# Designing a nanobody against a Menderavirus phage protein

The target is a phage protein from Menderavirus, possibly a single domain of it: MFKISQDSLDELQYKVAIAIDEPDLQESYGVTEDDLLSFEHKLDRDQREFMMNEKEFQFTYGELSNSLDQNYDNWKLSGCTDSKKFYQKLKRTINDLEKYGEEHGYEKGE

The starting nanobody, numbered sequentially rather than by an antibody scheme, is: QVQLVESGGGLVQPGRSLRLSCAASGYTRSLYYMAWYRQAPGKQRELVASILGKRRIEYADSVKGRFTISRDNGKNTVYLQMNSLKPEDTAVYYCNVYYLRYWGQGTQVTVSS

A model of the two together, with the target as the first chain:
């Protein structure tokens, strides 16, 4: 079971919802619209614990890493202290994703 | 296709207020993340305020207490109420959705005596 904070789950749910309507983003992760619809349904049921297959893991890691980078920039470049708190939550989530990937033998993608 | 339209900019004296609006269209789902960024000449674009879902609102430290972000439920519209404007708030203000993938054309705010 992957355990996630509510703030990071909210972010992931947003990323999945956007990607369902973005064929170029789907192609970059090697996922179909149906893969993302299935993942969206899982996230809606599982509260803050769920299992991921490798495609779901790669999407989650890639999209939350992008969110991490943006919140770092908002904190450091824009002087937004509120973004520091979310950056720290995302960093913990990314660290936990890295452990989950290692435990399951998943590639991060790139 | 996604379209974002900013409005409400203008020239105002220091200490005055402006209200910016951004209407988003072309989405098949309700927008969850909406934000305002600004860019002054010769500077990098910086976050001003963001709203994620119903409860996560963030402000740049330089505008906290003076600016208020809000959204209209049922419309994909975000607002920025800008009070106590200062010359350093002079910039082009951009609406953003989807974490920098989609931007409006910007609306100029100039604060000058």
């Amino acid at each position: 079971m992957f355990k996630i904070s509510q703030d990071s789950l909210d972010e992931l749910q947003y990323k999945v919802a956007i990607a369902i309507d973005e064929p170029d983003l789907q192609e970059s992760y090697g996922v179909t619209e149906d893969d993302l619809l299935s993942f969206e349904h899982k996230l809606d049921r599982d509260q803050r614990e769920f299992m991921m297959n490798e495609k779901e893991f790669q999407f989650t890691y890639g999209e939350l890493s992008n969110s991490l980078d943006q919140n770092y920039d908002n904190w450091k470049l824009s002087g937004c202290t509120d973004s520091k708190k979310f950056y720290q939550k995302l960093k913990r989530t990314i660290n936990d994703l890295e452990k989950y990937g290692e435990e399951h033998g998943y590639e991060k993608g790139e | 296709q996604v379209q974002l339209v900013e409005s409400g900019g203008g020239l105002v004296q220091p200490g005055r207020s402006l209200r910016l609006s951004c209407a988003a269209s072309g989405y098949t789902r309700s927008l969850y993340y909406m934000a305002w960024y600004r860019q002054a000449p010769g500077k990098q674009r910086e976050l001003v305020a963001s709203i994620l879902g119903k409860r996560r609102i963030e402000y740049a430290d330089s505008v906290k207490g003076r600016f208020t972000i809000s959204r209209d439920n049922g419309k994909n519209t975000v607002y920025l109420q800008m009070n106590s404007l200062k010359p350093e708030d002079t910039a082009v203000y951009y609406c953003n959705v989807y974490y920098l993938r989609y931007w409006g054309q910007g609306t100029q705010v100039t604060v000058s005596s």

All structures and binding effects described here are predicted by computer, not measured in the laboratory.

## Around CDR1 and CDR2

What happens when the binder's Tyr33 changes to Trp? This CDR1 tyrosine rests against the target's Tyr14. The change is expected to hurt, so the starting design remains the baseline, the best design so far. No reliable binding arrangement emerges, perhaps because the larger ring does not fit.

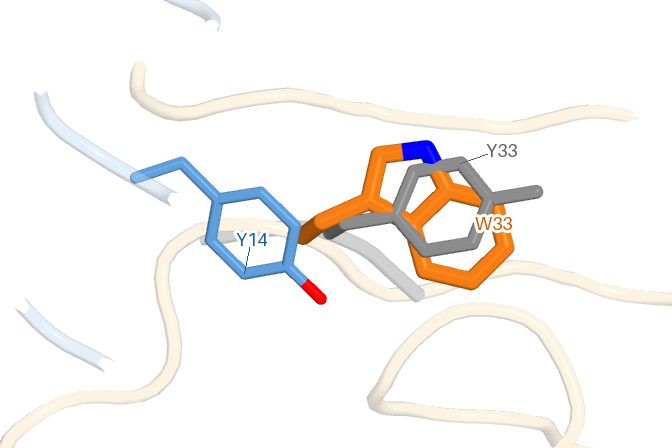
Tyr33 to Trp beside the target's Tyr14, with the old side chain gray, the new one orange and target residues blue. These views use one predicted model apiece and draw its polar contacts as dashes; some don't hold up in repeat predictions, and the text doesn't count them.

How do Gly53 to Gln and Tyr59 to Phe fare together? In CDR2, Gly53 has no lasting contact and Tyr59 grazes the target's Cys80. The pair ranks better and becomes the baseline. Phe59 hydrogen-bonds through its backbone to the target's Asp82, and binder Leu52 reaches target Asp10, while Gln53 finds no steady partner. Neither change can be credited alone.

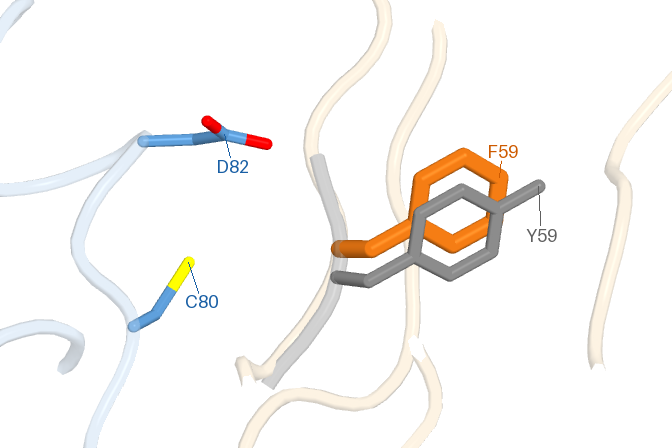
Tyr59 to Phe, with the target's Cys80 and Asp82.

What about Arg56 to Ile? This CDR2 arginine forms a salt bridge with the target's Glu11 and leans on its Phe86. The change is predicted to be neutral and is not kept. Ile56 lies against the target's Asp82, and gains in CDR1 may offset contacts lost by binder Leu52.

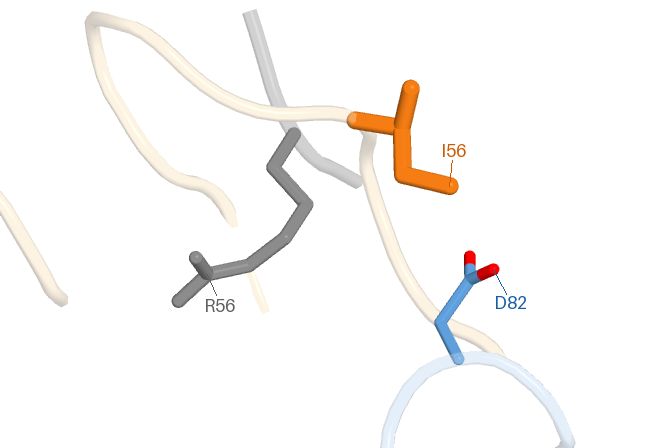
Arg56 to Ile near the target's Asp82, with the old binder laid onto the new pose.

## CDR3 and the neighboring loops

What does Val97 to Tyr do? This CDR3 valine only brushes the target's Tyr14. The design ranks better and becomes the baseline. Tyr97 meets the target's Ile18 and hydrogen-bonds to its Glu22, probably because a long ring tipped with a hydroxyl reaches partners that valine cannot.

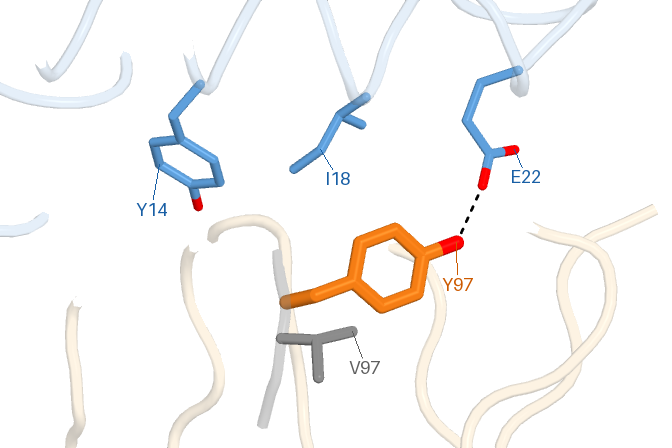
Val97 to Tyr, with the target's Tyr14, Ile18 and Glu22.

How does the binder respond to Arg55 to Thr, Tyr98 to Arg and Tyr102 to Leu? Arg55 in CDR2 pairs with the target's Asp10. In CDR3, Tyr98 touches target Ile18 and Leu25 and hydrogen-bonds to Glu63, while Tyr102 covers target Glu22. The combination ranks far worse and is dropped. No dependable complex is predicted, and the lost charge, the lost rings or both could be responsible.

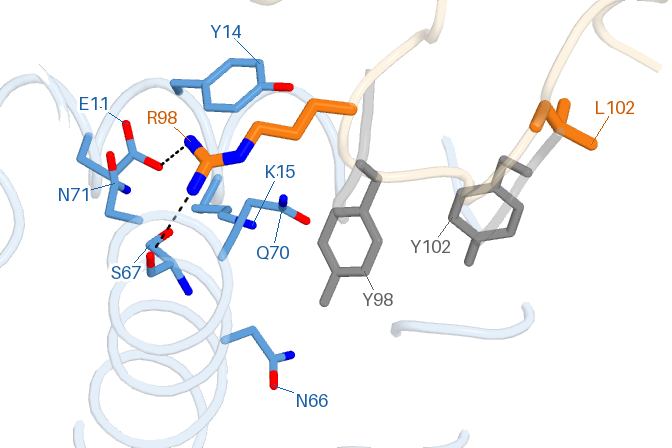
Tyr98 to Arg and Tyr102 to Leu, with target residues including Tyr14, Lys15 and Asn66.

What follows from Arg29 to Met? This CDR1 arginine lies along the target's Ala17 and Ile20 and forms a salt bridge with its Glu40. The change is expected to hurt greatly. Met29 touches the target's Ile18 instead, suggesting that a long, nonpolar chain cannot replace the charge pair.

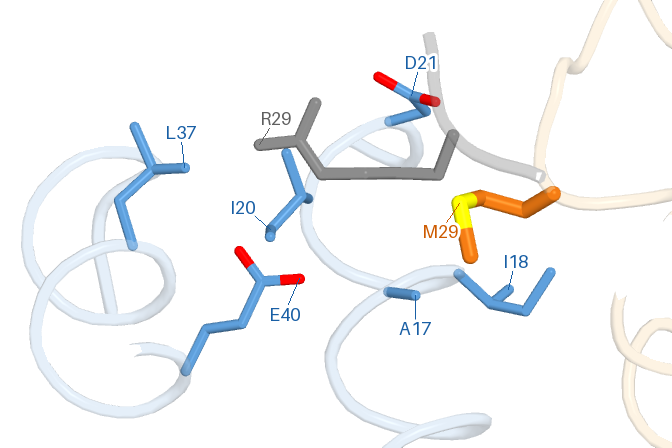
Arg29 to Met, with target residues including Ala17, Ile18, Ile20 and Glu40.

What if Tyr32 changes to Trp, Tyr33 to Met and Tyr99 to Arg? Both CDR1 tyrosines touch the target's Tyr14, and Tyr33 also hydrogen-bonds to its Gln70. Tyr99 in CDR3 lies across target Asn66, Asp69 and Gln70 and hydrogen-bonds to Asp73. The set is predicted to be strongly deleterious. The model finds no convincing placement, and this step cannot separate the causes.

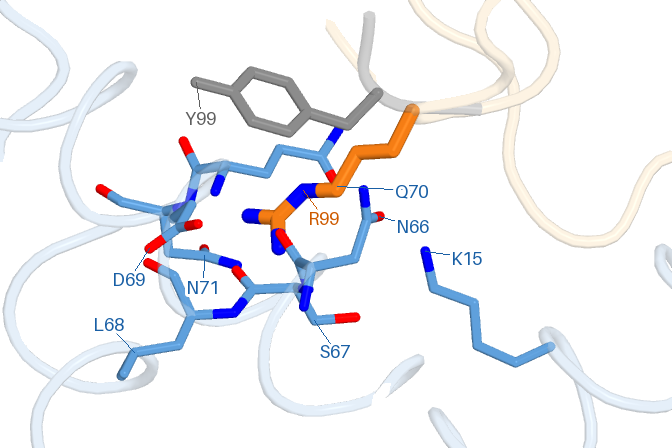
Tyr99 to Arg near the target's Asn66, Asp69 and Gln70, with the variant laid onto the earlier pose.

How do Leu52 to Val and Tyr102 to Ser compare with the baseline? Leu52 in CDR2 skims the target's Glu11, and Tyr102 sits against its Glu22. The pair ranks much worse, with no trustworthy pose. Both side chains shrink, so lost surface coverage is a plausible reason.

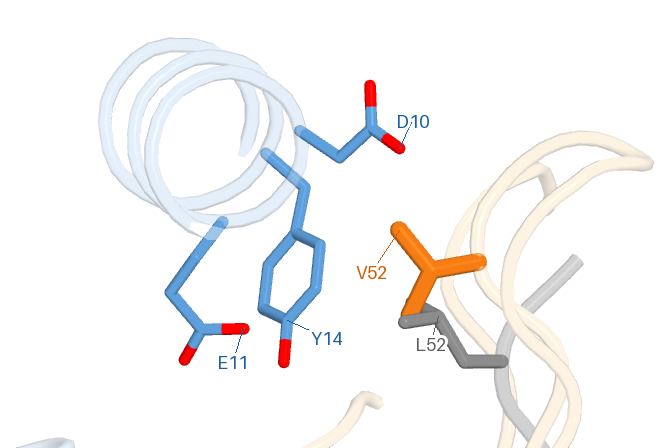
Leu52 to Val, with the target's Asp10, Glu11 and Tyr14.

What does Tyr99 to Arg do alone? The tyrosine spans the target's helix from Asn66 to Asp73. The change is expected to hurt badly. Arg99 gains a salt bridge to the target's Glu11 and still touches its Gln70, but gives up the rest of that stretch, and binder Tyr33 loses its hydrogen bond to Gln70. The charge pair apparently cannot make up for the ring.

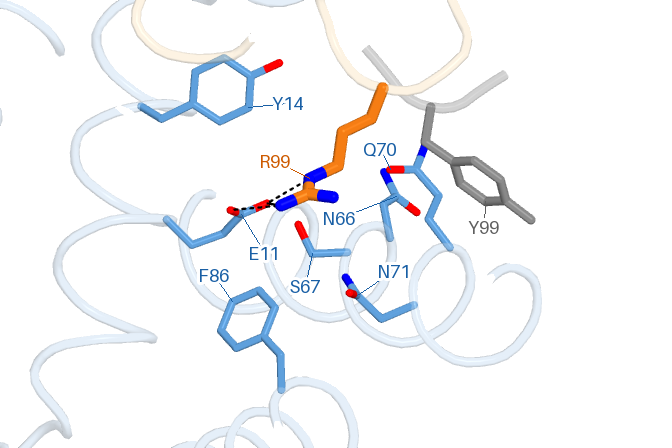
Tyr99 to Arg, with target residues including Glu11, Asn66 and Gln70.

What comes of Tyr27 to Asp and Thr28 to Asp? In CDR1, Tyr27 touches the target's Ile18 and Asp21, and Thr28 hydrogen-bonds to that same aspartate. The design ranks far worse and has no reliable pose. Negative charges placed beside an acidic target residue probably repel it.

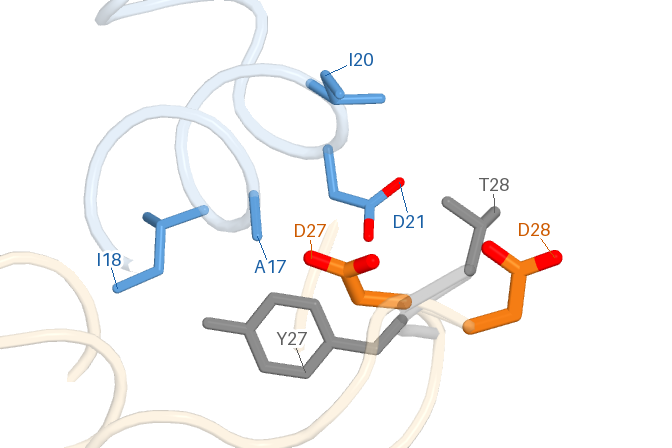
Tyr27 to Asp and Thr28 to Asp near the target's Ile18 and Asp21, with the variant laid onto the earlier pose.

What is the effect of Tyr97 to Ile? The tyrosine links the target's Ile18 and Glu22. The change is predicted to be highly deleterious. Ile97 only grazes the target's Tyr14, as valine did, and several CDR1 contacts disappear. This position appears to need reach and a polar tip, which neither branched side chain supplies.

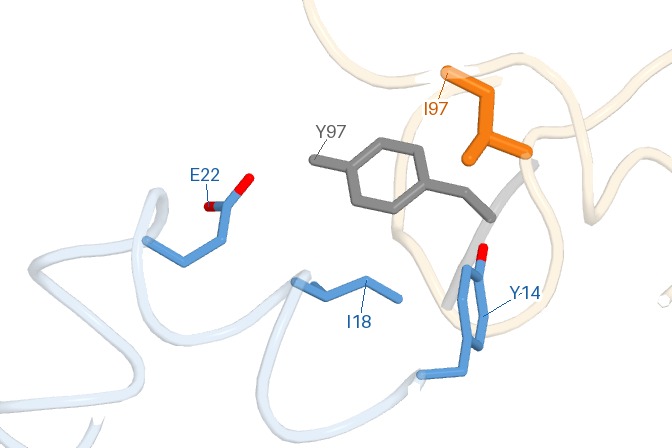
Tyr97 to Ile, with the target's Tyr14, Ile18 and Glu22.

Where do Phe59 to Tyr, Tyr99 to Ile and Tyr102 to Ile lead? In this baseline, Phe59 lightly touches the target's Cys80, Tyr99 lies along its Asn66 to Asp73 stretch, and Tyr102 meets its Glu22. Together the changes rank much worse, leaving the pose uncertain. Losing the CDR3 rings may matter most, though no change is isolated.

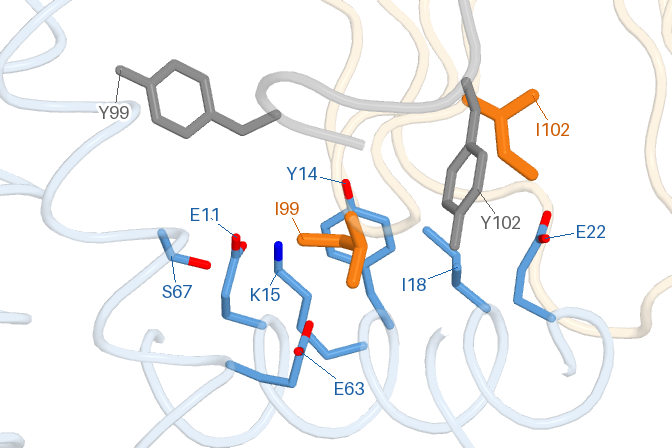
Tyr99 to Ile and Tyr102 to Ile amid target residues including Lys15, Glu22 and Glu63, with the variant laid onto the earlier pose.

What about Tyr33 to Leu, Leu52 to Phe and Tyr99 to Arg? Tyr33 contacts the target's Tyr14 and Gln70, Leu52 brushes its Glu11, and Tyr99 hydrogen-bonds to its Asp73. The set is expected to hurt severely, and no credible complex emerges. Arg99 is costly even alone, so little can be inferred about the other changes.

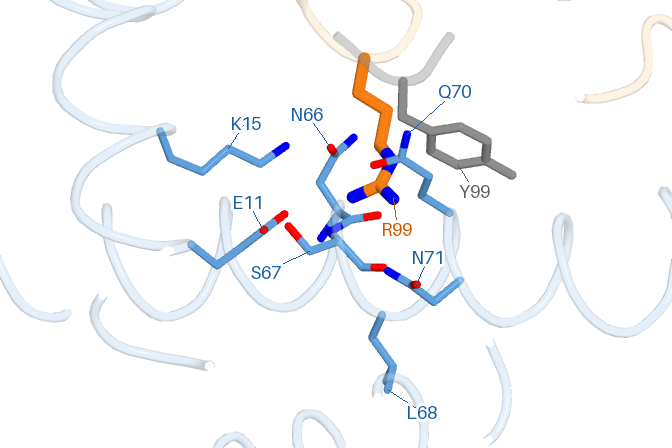
Tyr99 to Arg near the target's Glu11, Asn66 and Gln70, with the variant laid onto the earlier pose.

How does Arg29 to Tyr fare? The arginine runs past the target's Ala17 and Ile20 to pair with its Glu40. The variant ranks far worse and cannot be placed with confidence. Like methionine, tyrosine offers bulk without positive charge, which again points to the salt bridge.

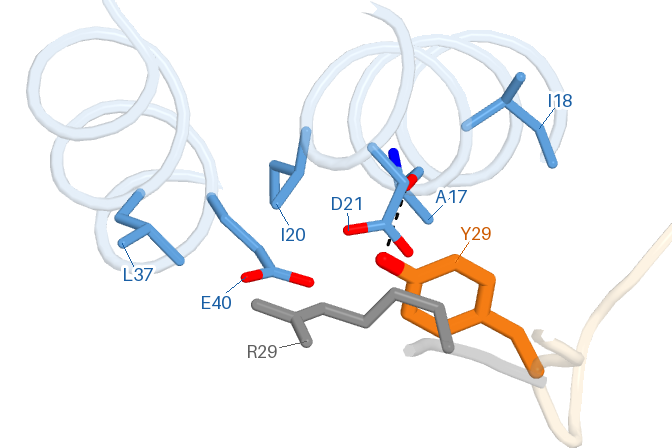
Arg29 to Tyr, with target residues including Ala17, Ile20 and Glu40.

## The CDR2 face and the other loops

What happens with Arg56 to Ile, Glu58 to Gln and Leu100 to Pro? In CDR2, Arg56 leans on the target's Phe86, while Glu58 touches its Asp82 and hydrogen-bonds to its Ser83. Leu100 in CDR3 has no stable partner. The combination is expected to help greatly and becomes the baseline.

Ile56 now contacts the target's Asp7 and Phe86, Gln58 adds a hydrogen bond to its Asn71, and Pro100 just reaches its Asn66. Removing a negative charge beside target Asp82 may relieve repulsion, and proline may stiffen the loop. Ile56 alone was neutral on an earlier baseline, but the credit here cannot be divided.

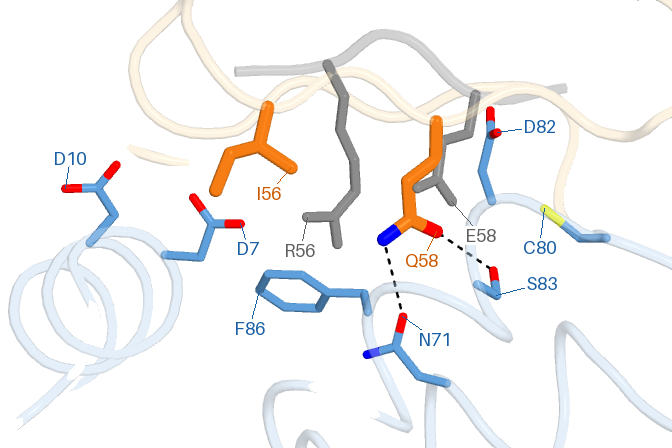
Glu58 to Gln and Arg56 to Ile, with target residues including Asp7, Asn71, Asp82, Ser83 and Phe86.

What results from Leu52 to Arg, Ile56 to Arg and Tyr99 to Leu? Leu52 now nestles against the target's Asp10, Glu11 and Tyr14, Ile56 against its Asp7 and Phe86, and Tyr99 against its Gln70. The design ranks much worse. Arg52 and Arg56 form salt bridges with target Glu11 and Asp7 respectively, but Leu99 has no lasting contact. The added charge pairs seem not to repay the lost packing.

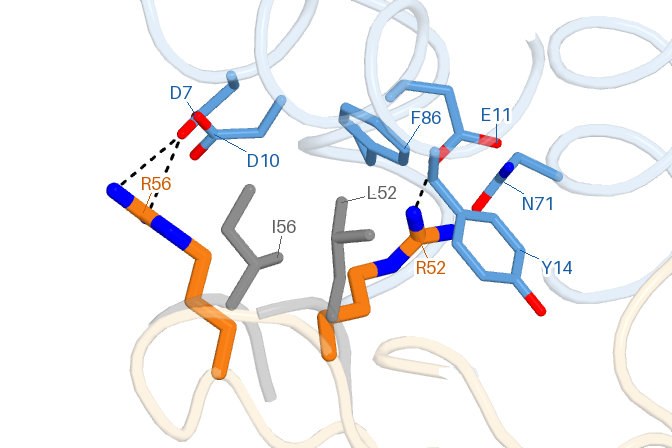
Leu52 to Arg and Ile56 to Arg, with target residues including Asp7, Glu11, Tyr14 and Phe86.

What does Phe59 to Gln do? The phenylalanine's backbone hydrogen-bonds to the target's Asp82. The change is predicted to be strongly deleterious. Gln59 keeps that bond, so its own contacts do not explain the result. Binder Leu52, Gln53 and Ile56 each lose a contact, hinting that the ring supports CDR2's shape.

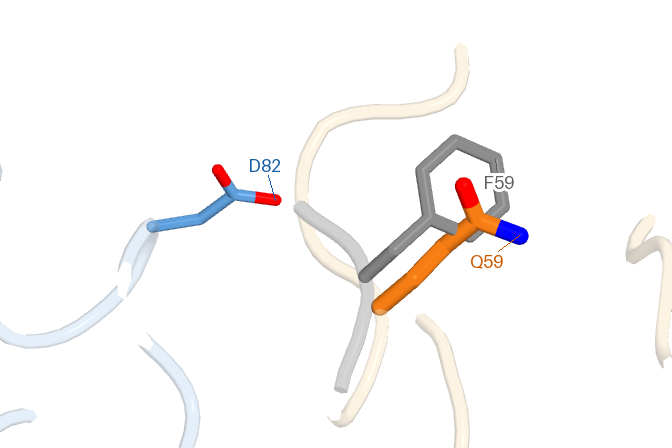
Phe59 to Gln beside the target's Asp82.

How do Tyr27 to Thr and Tyr98 to Arg fare? Both tyrosines touch the target's Ile18, and Tyr98 also meets its Lys15 and Leu25 and hydrogen-bonds to its Glu63. The pair ranks far worse. Thr27 merely skims target Asp21, while Arg98 keeps Ile18 and pairs with target Glu22 but loses the other partners. Reduced aromatic packing is a likely cause, though either change could dominate.

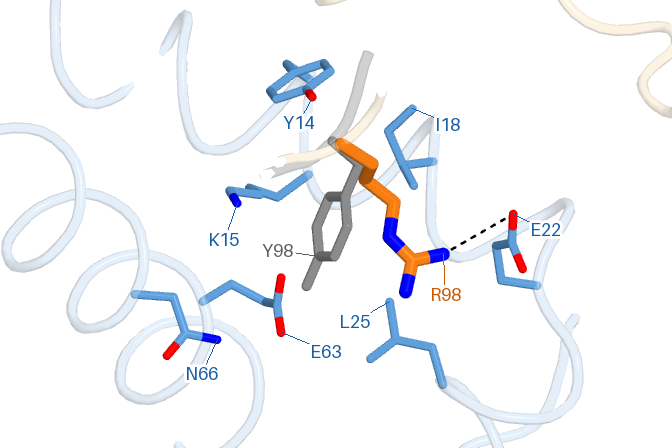
Tyr98 to Arg, with target residues including Lys15, Ile18, Glu22, Leu25 and Glu63.

## What the target wants from a binder

The best design carries Gly53 to Gln, Arg56 to Ile, Glu58 to Gln, Tyr59 to Phe, Val97 to Tyr and Leu100 to Pro. It ranks far better than the start, with a confidently predicted interface: QVQLVESGGGLVQPGRSLRLSCAASGYTRSLYYMAWYRQAPGKQRELVASILQKRIIQFADSVKGRFTISRDNGKNTVYLQMNSLKPEDTAVYYCNYYYPRYWGQGTQVTVSS

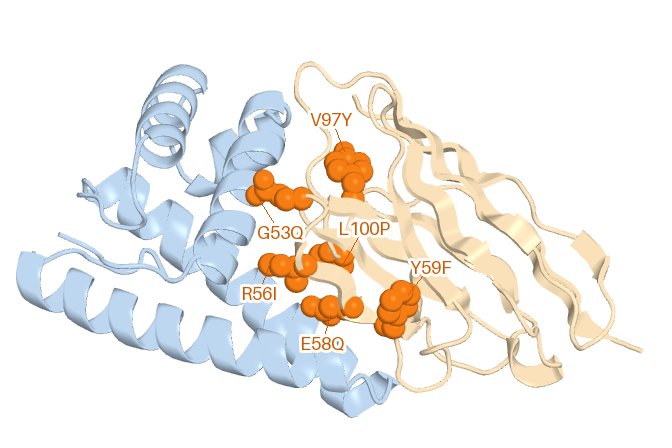
The whole complex, with the target pale blue, the binder pale orange and side chains that differ from the start as orange spheres.

The predictions favor a binder that lays tyrosines across this acidic, largely helical surface, combining ring packing with hydrogen bonds. Single changes support Tyr97 at the target's Ile18 and Glu22, Tyr33 at its Tyr14, and Tyr99 at its Gln70. Binder tyrosines 27, 32, 98 and 102 also contribute contacts, but are tested only in combinations.

Positive charge is favored at binder position 29, facing the target's Glu40, with Thr28 alongside to hydrogen-bond to target Asp21. In CDR2, Phe59 is preferred to glutamine. On less direct evidence, the predictions also favor nonpolar Leu52 and Ile56, Arg55 facing target Asp7 and Asp10, and neutral Gln58 beside target Asp82.

They argue against acidic side chains near the target's Asp21, tryptophan at binder position 33, and short branched residues at 97. They also discourage trading well-packed side chains for arginine, since a new salt bridge can accompany much weaker predicted binding.